Designing a minibinder against a TIGR01777 family protein

The target, a TIGR01777 family protein from Bacteroidota, or possibly one domain of it: MSSKILITGGSGLIGMRLSEMLIDQGYEVAHLSRNPDKVSTYKTFKWDVKEGSIDENAITYADYVINLAGASVAEEKWTDERKKEIINSRVETASLLYRSLKDANHHVKGFISASAIGIYGDSGDQLMSEESTYADDFLAEVCKAWEAAVWQVHDLNIRTVIFRLGIVLSDKGGALPQMAKPVKMMAGAPLGSGKQYMSWIHIDDVCRLFVKAIEDPQFEGVYNAVSPHPVTNKEFTRELAEAMKRPLVLPKVPAFAINWMMGEMSEVILASQRVSANKLIHTGFTFEYNYLEEALESFYEKED

The starting binder, 68 residues long: SEEEFKKVVEKARELAKKEGNPALFPAIVFSFYFLNENGNEPLDLSPSDLDPSMTAEEVVEAFKKGRR

In silico complex, binder last:
């Protein structure tokens, strides 16, 4: 019997890779889309978060719901309007799913949602577990509101899992291509002090984790989804340059210059987040990419 | 904007001079460029092509010529 997986945010970076992995493993996959008539590889159901509507057939289709929807945090400047979009695209999306499940005859066995380690803010060198104190900056407020909206699904007696994603590494999007651009030009340098921790995870391990949560009913609650070996920004920059076979010839860029150039968004680069994977490891989950070197080699050491 | 880029160049020159480290000039200028670059356009320019004696206009022109 083939389980039917409904994905919000399926056209995004993680969603596309996860959909491929699920199809390859024999699952049925459908996406929720505002524009279901667009050319798509996947079965698509319509929804309109602003109108509060969702094709009821999506809800009755799903054995599992994967919630990845949310506007990009880093692609645009944080105007007041953009900040509202970042929050609303996550909270209203999760709330619509909750209401739709509450009001429908469904057979959803699990609801698995993304969150982010941004909930911990700038926590220095402190090793942050799922029980650690939350921050109060903008990104932490986004994550807290997001998780609260998602957790409502648990009150419907649906197994609910929240993955606080670290920096997802992919050569197709996210932070890694942005960091690689200056390195390719021999203009790579640590940013700020370079001592801030980056808790990363390979995109394939993110997707394997979502598949594991579908398959293993012991997953419930909140998990940090990060590699067990976070690195400092200086170490990340060095290892990226090594993988790309480029020298590092420039000094670190002072934090005040980053603050001047980016304003509030500088926290995306300068916050230190040293995040523990211990809860995830104790489930028996195994990473394919435990160390940054091998993860970066998977993207930049091509035979041709 | 081009005007913001020119201001960054002037600030980078001041800082490189203040710290006695000319390599800070290209470090800051390239960081600003890539933080504001949204595309994957190739750039044929390296840190050795920039030095603090260049005017802001010369730096902007170097980046324009380095793009394809």
């Amino acid at each position: 019997m083939s389980s039917k997986i409904l994905i919000t945010g399926g056209s995004g970076l993680i969603g596309m890779r996860l959909s491929e992995m699920l199809i390859d493993q024999g699952y049925e996959v459908a996406h929720l889309s505002r524009n279901p008539d667009k050319v798509s590889t996947y079965k698509t159901f319509k929804w309109d978060v602003k109108e509060g509507s969702i094709d009821e057939n999506a809800i009755t289709y799903a054995d599992y719901v994967i919630n990845l929807a949310g506007a990009s945090v880093a692609e645009e400047k944080w105007t007041d309007e953009r900040k509202k979009e970042i929050i609303n695209s996550r909270v209203e999306t999760a709330s619509l799913l909750y209401r739709s499940l509450k009001d429908a005859n469904h057979h959803v066995k699990g609801f698995i949602s993304a969150s982010a380690i941004g909930i911990y803010g700038d926590s220095g060198d402190q090793l942050m577990s799922e029980e650690s104190t939350y921050a109060d900056d903008f990104l932490a407020e986004v994550c807290k509101a997001w998780e609260a909206a998602v957790w409502q699904v648990h009150d419907l007696n649906i197994r609910t899992v929240i993955f606080r994603l670290g920096i997802v590494l992919s050569d197709k999007g996210g932070a890694l291509p942005q960091m690689a651009k200056p390195v390719k030009m021999m203009a790579g340098a640590p940013l700020g002090s370079g001592k801030q921790y980056m808790s990363w995870i390979h995109i394939d391990d993110v997707c394997r984790l979502f598949v594991k949560a579908i398959e293993d009913p012991q997953f419930e609650g909140v998990y940090n989804a990060v590699s067990p070996h976070p690195v400092t920004n200086k170490e990340f920059t060095r290892e990226l340059a090594e993988a790309m076979k480029r020298p590092l010839v420039l000094p670190k860029v002072p934090a005040f210059a980053i603050n001047w150039m980016m304003g509030e968004m500088s926290e995306v680069i300068l916050a230190s987040q040293r995040v523990s994977a211990n809860k995830l490891i104790h489930t028996g989950f195994t990473f394919e990419y435990n160390y940054l070197e091998e993860a970066l080699e998977s993207f930049y050491e091509k035979e041709d | 904007s081009e005007e913001e880029f020119k201001k960054v160049v002037e600030k980078a020159r001041e800082l490189a001079k203040k710290e006695g480290n000319p390599a800070l000039f290209p470090a800051i200028v390239f960081s600003f460029y890539f933080l504001n670059e949204n595309g994957n356009e190739p750039l044929d320019l390296s840190p050795s092509d920039l030095d603090p004696s260049m005017t802001a206009e010369e730096v902007v022109e170097a980046f324009k010529k380095g793009r394809r």

The site is largely hydrophobic. One stretch of the target supplies Lys181, Pro182, Met185, Met186 and Ala187. Another runs from a loop containing Leu250, Pro251, Val253 and Pro254 into a helical segment bearing Phe256, Trp260, Met261 and Met262. Everything said here about structures and binding comes from computed predictions, and none of it is measured.

The starting binder's first helix lays Val8 and Lys11 against target Trp260, and Leu15 against target Phe256. Its second helix makes most of the interface, from Ala23 to Leu35, and the loop that follows reaches the target through Gly39 and Pro47. Each variant is made from the best design so far, the incumbent, and compared with it.

1. What happens with lysine in place of Ala23, early in the binder's second helix? Prediction: the variant ranks higher and becomes the incumbent. Alanine rests against target Pro251, and so does lysine. The hydrocarbon part of lysine may cover the proline ring more fully while its charged tip stays in water, but this is an inference, since no new partner appears.

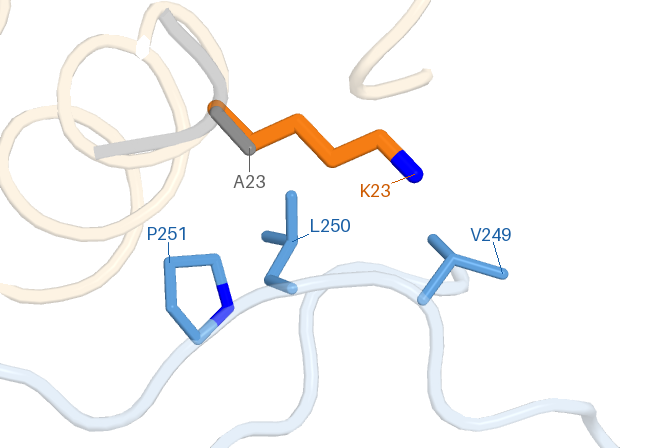
Lysine (orange) in place of binder Ala23 (gray), with target Val249, Leu250 and Pro251 in blue. These views use one predicted model apiece and draw its polar contacts as dashes; some don't hold up in repeat predictions, and the text doesn't count them.

2. How does the design fare with glutamate in place of Lys7, in the first helix? Prediction: it ranks about the same, and Lys7 stays. The lysine only grazes target Trp260, whereas glutamate settles against it. Neither the closer contact nor the reversed charge shows up as a net benefit, a reminder that touching the target more is not always useful.

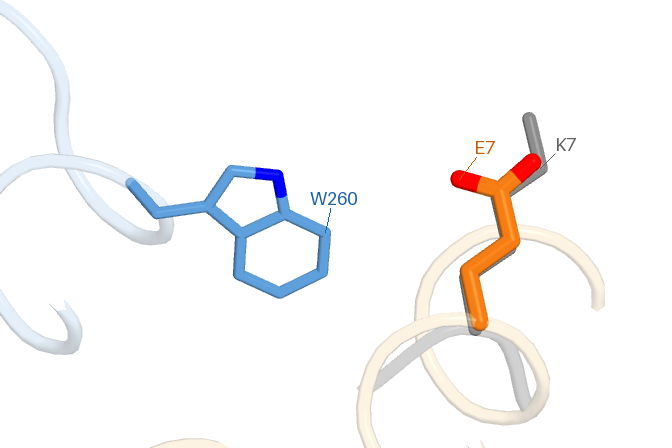
Glutamate in place of binder Lys7, with target Trp260.

3. One turn along that helix, what does glutamine in place of Lys11 do? Prediction: the modelled interface holds level, so the incumbent keeps its lysine. Both side chains lie against target Trp260, and glutamine also forms a hydrogen bond to it. Polar groups give up bonds to water when they pair with each other, which may be why the new bond brings no clear gain.

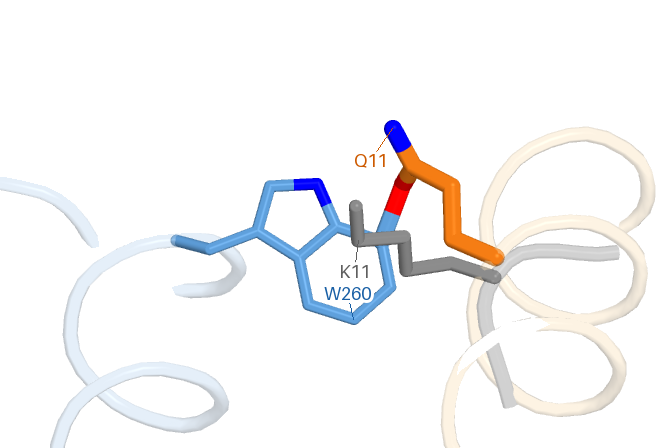
Glutamine in place of binder Lys11, with target Trp260.

4. What comes of glycine in place of Lys23? Prediction: this is a poorer predicted binder, and Lys23 is retained. Where lysine leans on target Pro251, glycine makes only glancing contact with that proline and with Leu250. Having no side chain, it leaves this part of the target loop less covered, a likely cause of the decline. Its flexibility may also weaken the binder's helix.

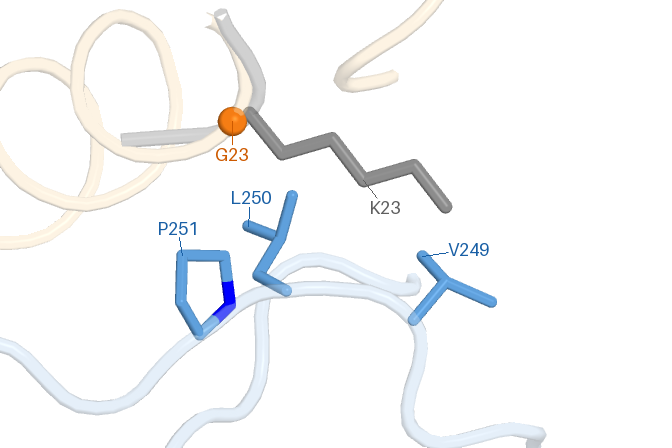
Glycine in place of binder Lys23, with target Val249, Leu250 and Pro251.

5. What is the effect of histidine in place of Phe32, in the second helix? Prediction: the ranking hardly moves, and the mutation is not carried forward. The smaller, more polar ring meets target Met261 as phenylalanine does. Elsewhere, binder Asn40 gains a hydrogen bond to target Lys181. These changes may offset each other, or each may matter little.

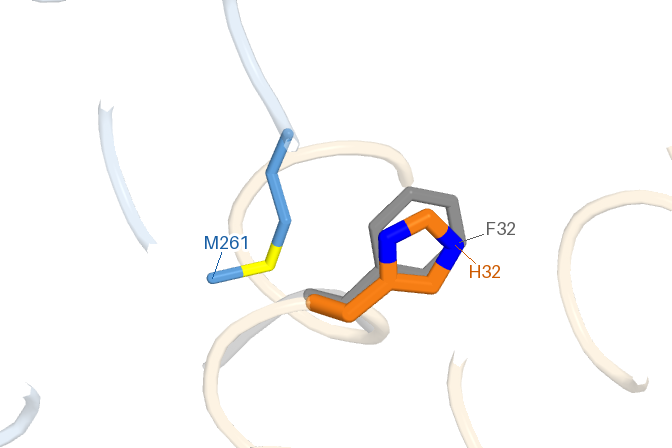
Histidine in place of binder Phe32, with target Met261.

6. And methionine in place of Phe32? Prediction: the variant is expected to bind about as well as the incumbent, which keeps Phe32. Methionine is flexible and nonpolar, and it preserves the contact with target Met261. Taken with the histidine result, this suggests that the position accepts several side chains able to reach Met261 and does not require an aromatic ring.

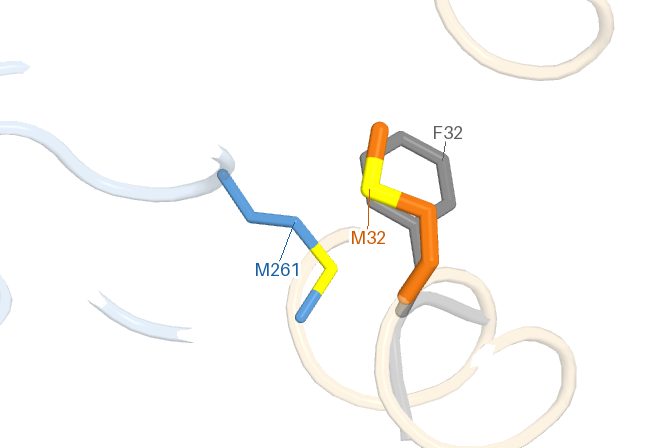
Methionine in place of binder Phe32, with target Met261.

7. How does the second helix respond to methionine in place of Ala27? Prediction: the modelled interface deteriorates sharply, and Ala27 remains. Alanine's methyl group sits against target Leu250 and Pro251. With methionine, the binder cannot be placed reliably on the target, so there are no new contacts to interpret. The helix probably passes so close to the target loop here that a long side chain has no room, even a hydrophobic one.

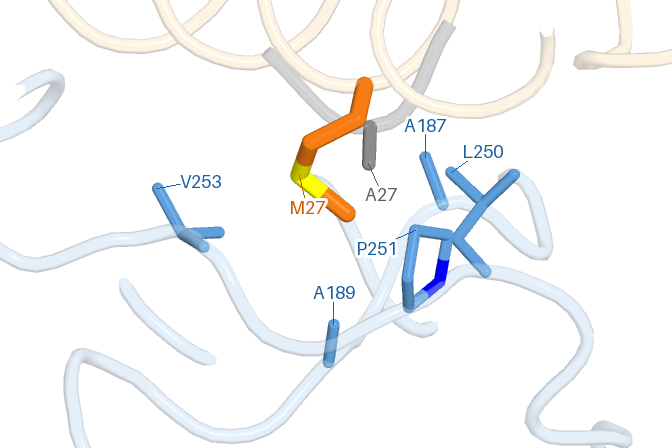
Methionine in place of binder Ala27, with target Ala187, Ala189, Leu250, Pro251 and Val253.

8. What about methionine in place of Leu15, in the first helix? Prediction: the two designs rank roughly alike, and Leu15 is kept. Leucine contacts target Phe256, while methionine reaches both Phe256 and Ala257. Binder Ile28 also comes to rest on target Ala257. Either nonpolar side chain seems adequate for this patch, and the wider reach brings no evident advantage.

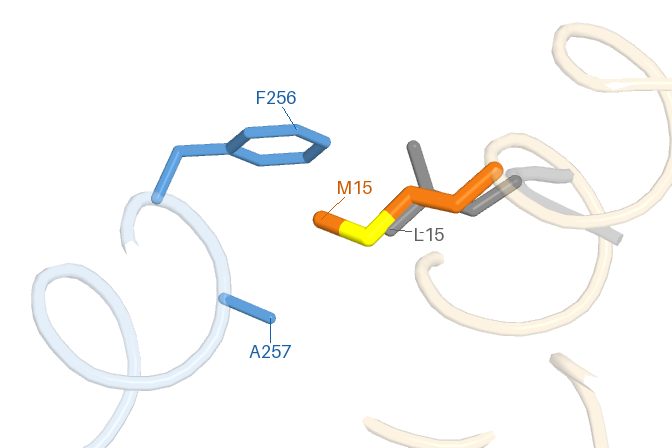
Methionine in place of binder Leu15, with target Phe256 and Ala257.

9. What follows from alanine in place of Ser31 together with valine in place of Asn36, both in the second helix? Prediction: the variant is predicted to bind better, and both mutations enter the incumbent. Ala31 keeps serine's contact with target Val253 without presenting a hydroxyl to that nonpolar side chain. Asn36 has no consistent partner on the target, whereas Val36 lies against Met261. Each change plausibly suits the hydrophobic surface, but neither is tested alone, so the credit belongs to the pair.

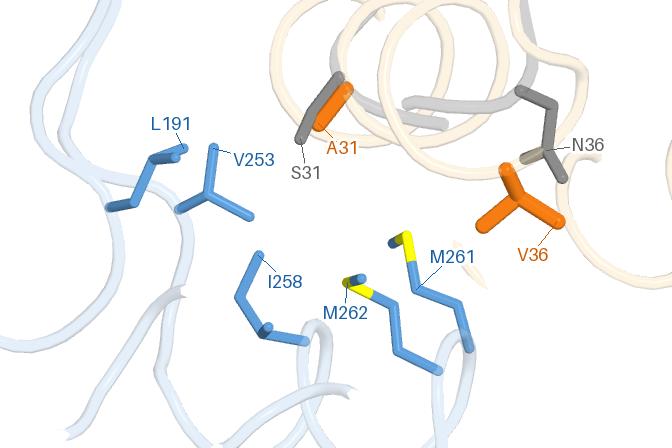
Alanine in place of binder Ser31 and valine in place of Asn36, with target Leu191, Val253, Ile258, Met261 and Met262.

10. Does threonine in place of Pro26, in the second helix, change matters? Prediction: computed binding is essentially unchanged, and Pro26 stays. Both residues contact target Leu250, although binder Pro47 loses its own contact with that leucine in the variant. Threonine's methyl group may stand in for part of the proline ring, which does not appear essential here.

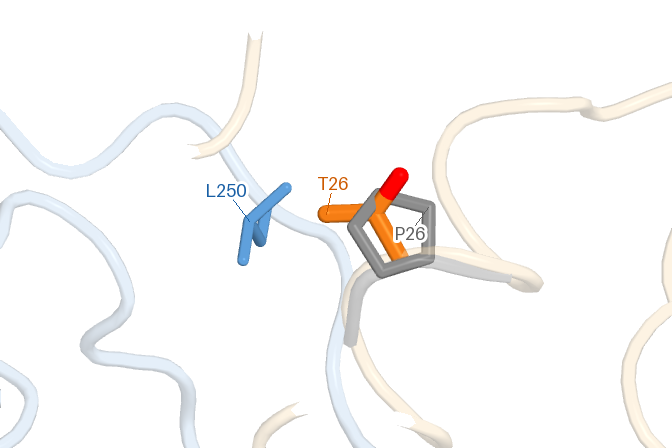
Threonine in place of binder Pro26, with target Leu250.

11. How does the binder fare with glutamate in place of Lys11 and arginine in place of Leu35, one in each of the first two helices? Prediction: it ranks far lower, and both mutations are dropped. In the incumbent, Lys11 lies along target Trp260, and Leu35 nestles against target Leu191 and Met262. The variant yields no dependable arrangement of the complex. Putting a charged arginine among nonpolar residues is a plausible cause, but the charge reversal at position 11 may contribute. Tolerance of glutamine there does not establish tolerance of glutamate.

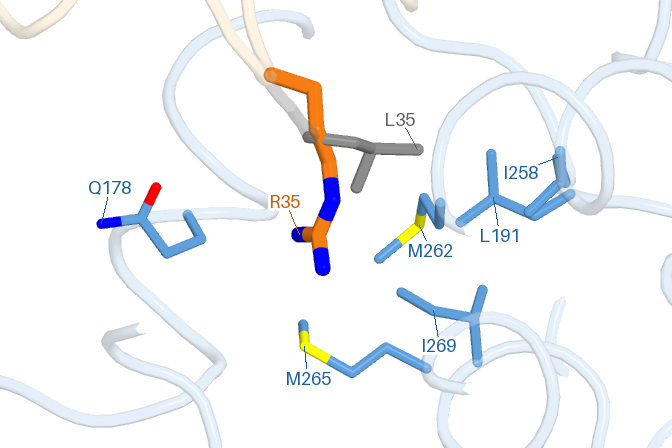
Arginine in place of binder Leu35, with target Gln178, Leu191, Ile258, Met262, Met265 and Ile269.

12. What results from phenylalanine in place of Glu4, in the first helix, with serine in place of Leu35? Prediction: the variant is predicted to bind worse, and the incumbent stands. Position 4 trades a salt bridge with target Lys77 for contact with target Trp260. The short, polar Ser35 has no lasting target contact to replace those of leucine with Leu191 and Met262, and binder Val36 also loses touch with target Met261. Reduced hydrophobic packing could explain the decline, though its effect cannot be separated from the change at position 4.

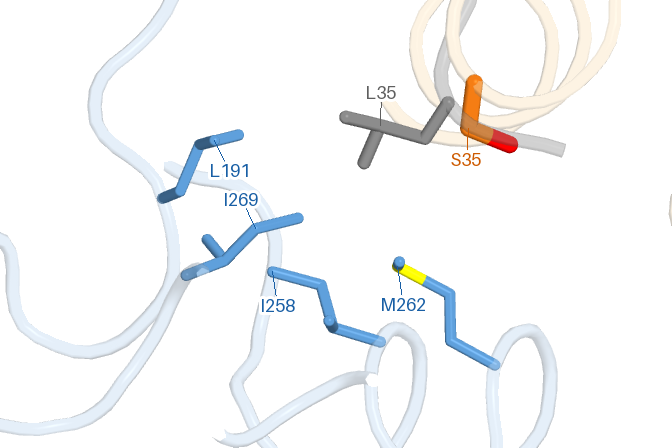
Serine in place of binder Leu35, with target Leu191, Ile258, Met262 and Ile269.

13. In the loop after the second helix, what does aspartate in place of Pro42 do? Prediction: the modelled interface improves, and Asp42 joins the incumbent. Proline makes no regular contact with the target, and aspartate only brushes target Lys184, but neighbouring binder Glu41 gains contact with target Met185. Removing proline's backbone constraint may let the loop settle more closely. A negative charge near Lys184 could also help, although no salt bridge is seen.

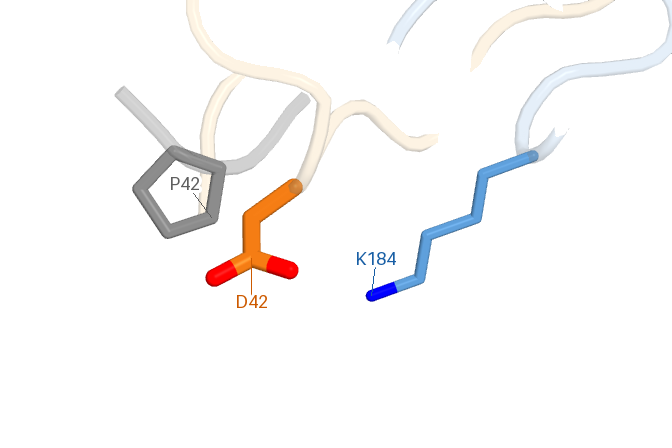
Aspartate in place of binder Pro42, with target Lys184.

14. Further along the loop, what happens with tryptophan in place of Leu43 and glutamate in place of Leu45? Prediction: this is a much poorer predicted binder, and both leucines stay. The mutated positions' own contacts do not explain it: before and after, residue 43 rests on target Met185 and residue 45 skims it. Nearby, however, binder Gly39 loses its backbone hydrogen bond to target Lys181, and binder Glu41 loses contact with target Lys184 and Met185. The added bulk, the added charge or both may displace the loop.

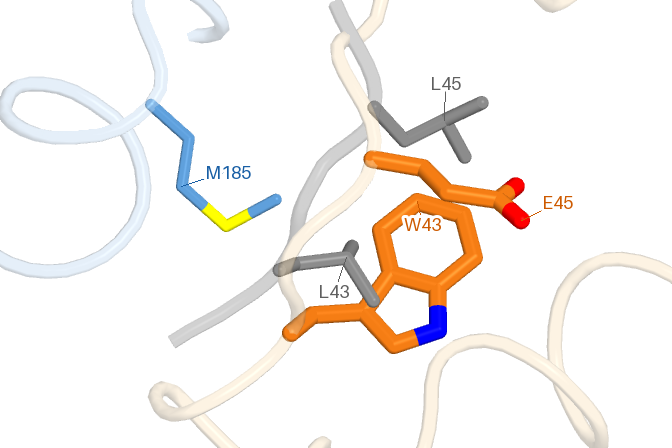
Tryptophan in place of binder Leu43 and glutamate in place of Leu45, with target Met185.

15. What do tyrosine in place of Lys23 and leucine in place of Phe32 do to the second helix's fit? Prediction: the variant ranks much lower, and neither mutation is kept. Tyr23 retains lysine's contact with target Pro251 and adds Leu250. Leu32 still meets target Met261, which binder Val8 now reaches too. These contacts leave the large drop unexplained. The earlier tolerance at position 32 casts some suspicion on the rigid tyrosine ring, but branched leucine is not tested alone and could also be responsible.

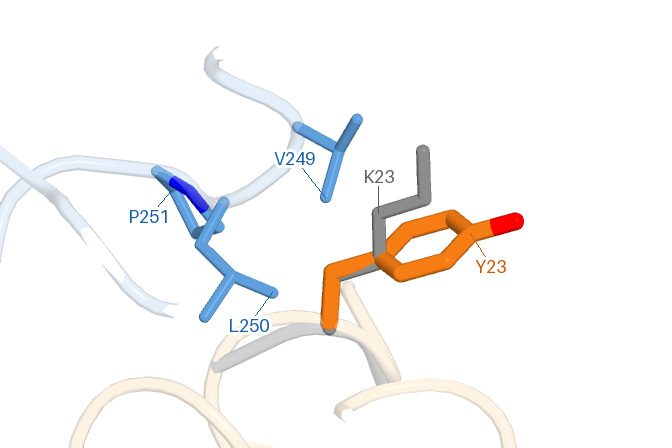
Tyrosine in place of binder Lys23, with target Val249, Leu250 and Pro251.

The best design overall is variant 13, which carries lysine in place of Ala23, alanine in place of Ser31, valine in place of Asn36 and aspartate in place of Pro42. It is a far better predicted binder than the starting design, and its interface is modelled with confidence.

Its sequence: SEEEFKKVVEKARELAKKEGNPKLFPAIVFAFYFLVENGNEDLDLSPSDLDPSMTAEEVVEAFKKGRR

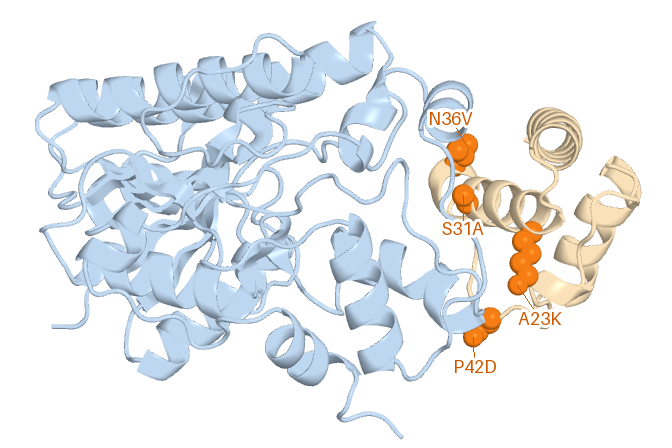
The whole final complex, with the target pale blue, the binder pale orange and the side chains that differ from the start as orange spheres.

For this target, the predictions favor a second helix with a closely fitted, mostly nonpolar face. Binder position 27 calls for a small residue such as alanine against target Leu250 and Pro251, and position 23 does better with lysine than with alanine or glycine. Ala31 and Val36 are favored as a pair, facing target Val253 and Met261. Leu35, against target Leu191 and Met262, seems best left hydrophobic, though it is changed only alongside other mutations. Binder Val8, Leu24, Ile28, Phe30, Phe34 and Pro47 supply further nonpolar contacts, with no alternatives tested.

In the binder's loop, the predictions favor aspartate over proline at position 42, in an arrangement that keeps the Gly39 backbone bonded to target Lys181 and holds Glu41 and Leu43 against target Met185. Binder positions 7, 11, 15, 26 and 32 accept the single mutations tried, without clear gain. The changes to avoid are methionine at 27, glycine at 23, and the pairs Glu11 with Arg35, Phe4 with Ser35, Trp43 with Glu45, and Tyr23 with Leu32. On this hydrophobic surface, the models appear to reward side chains that fit the available space more than added bulk or extra contacts alone.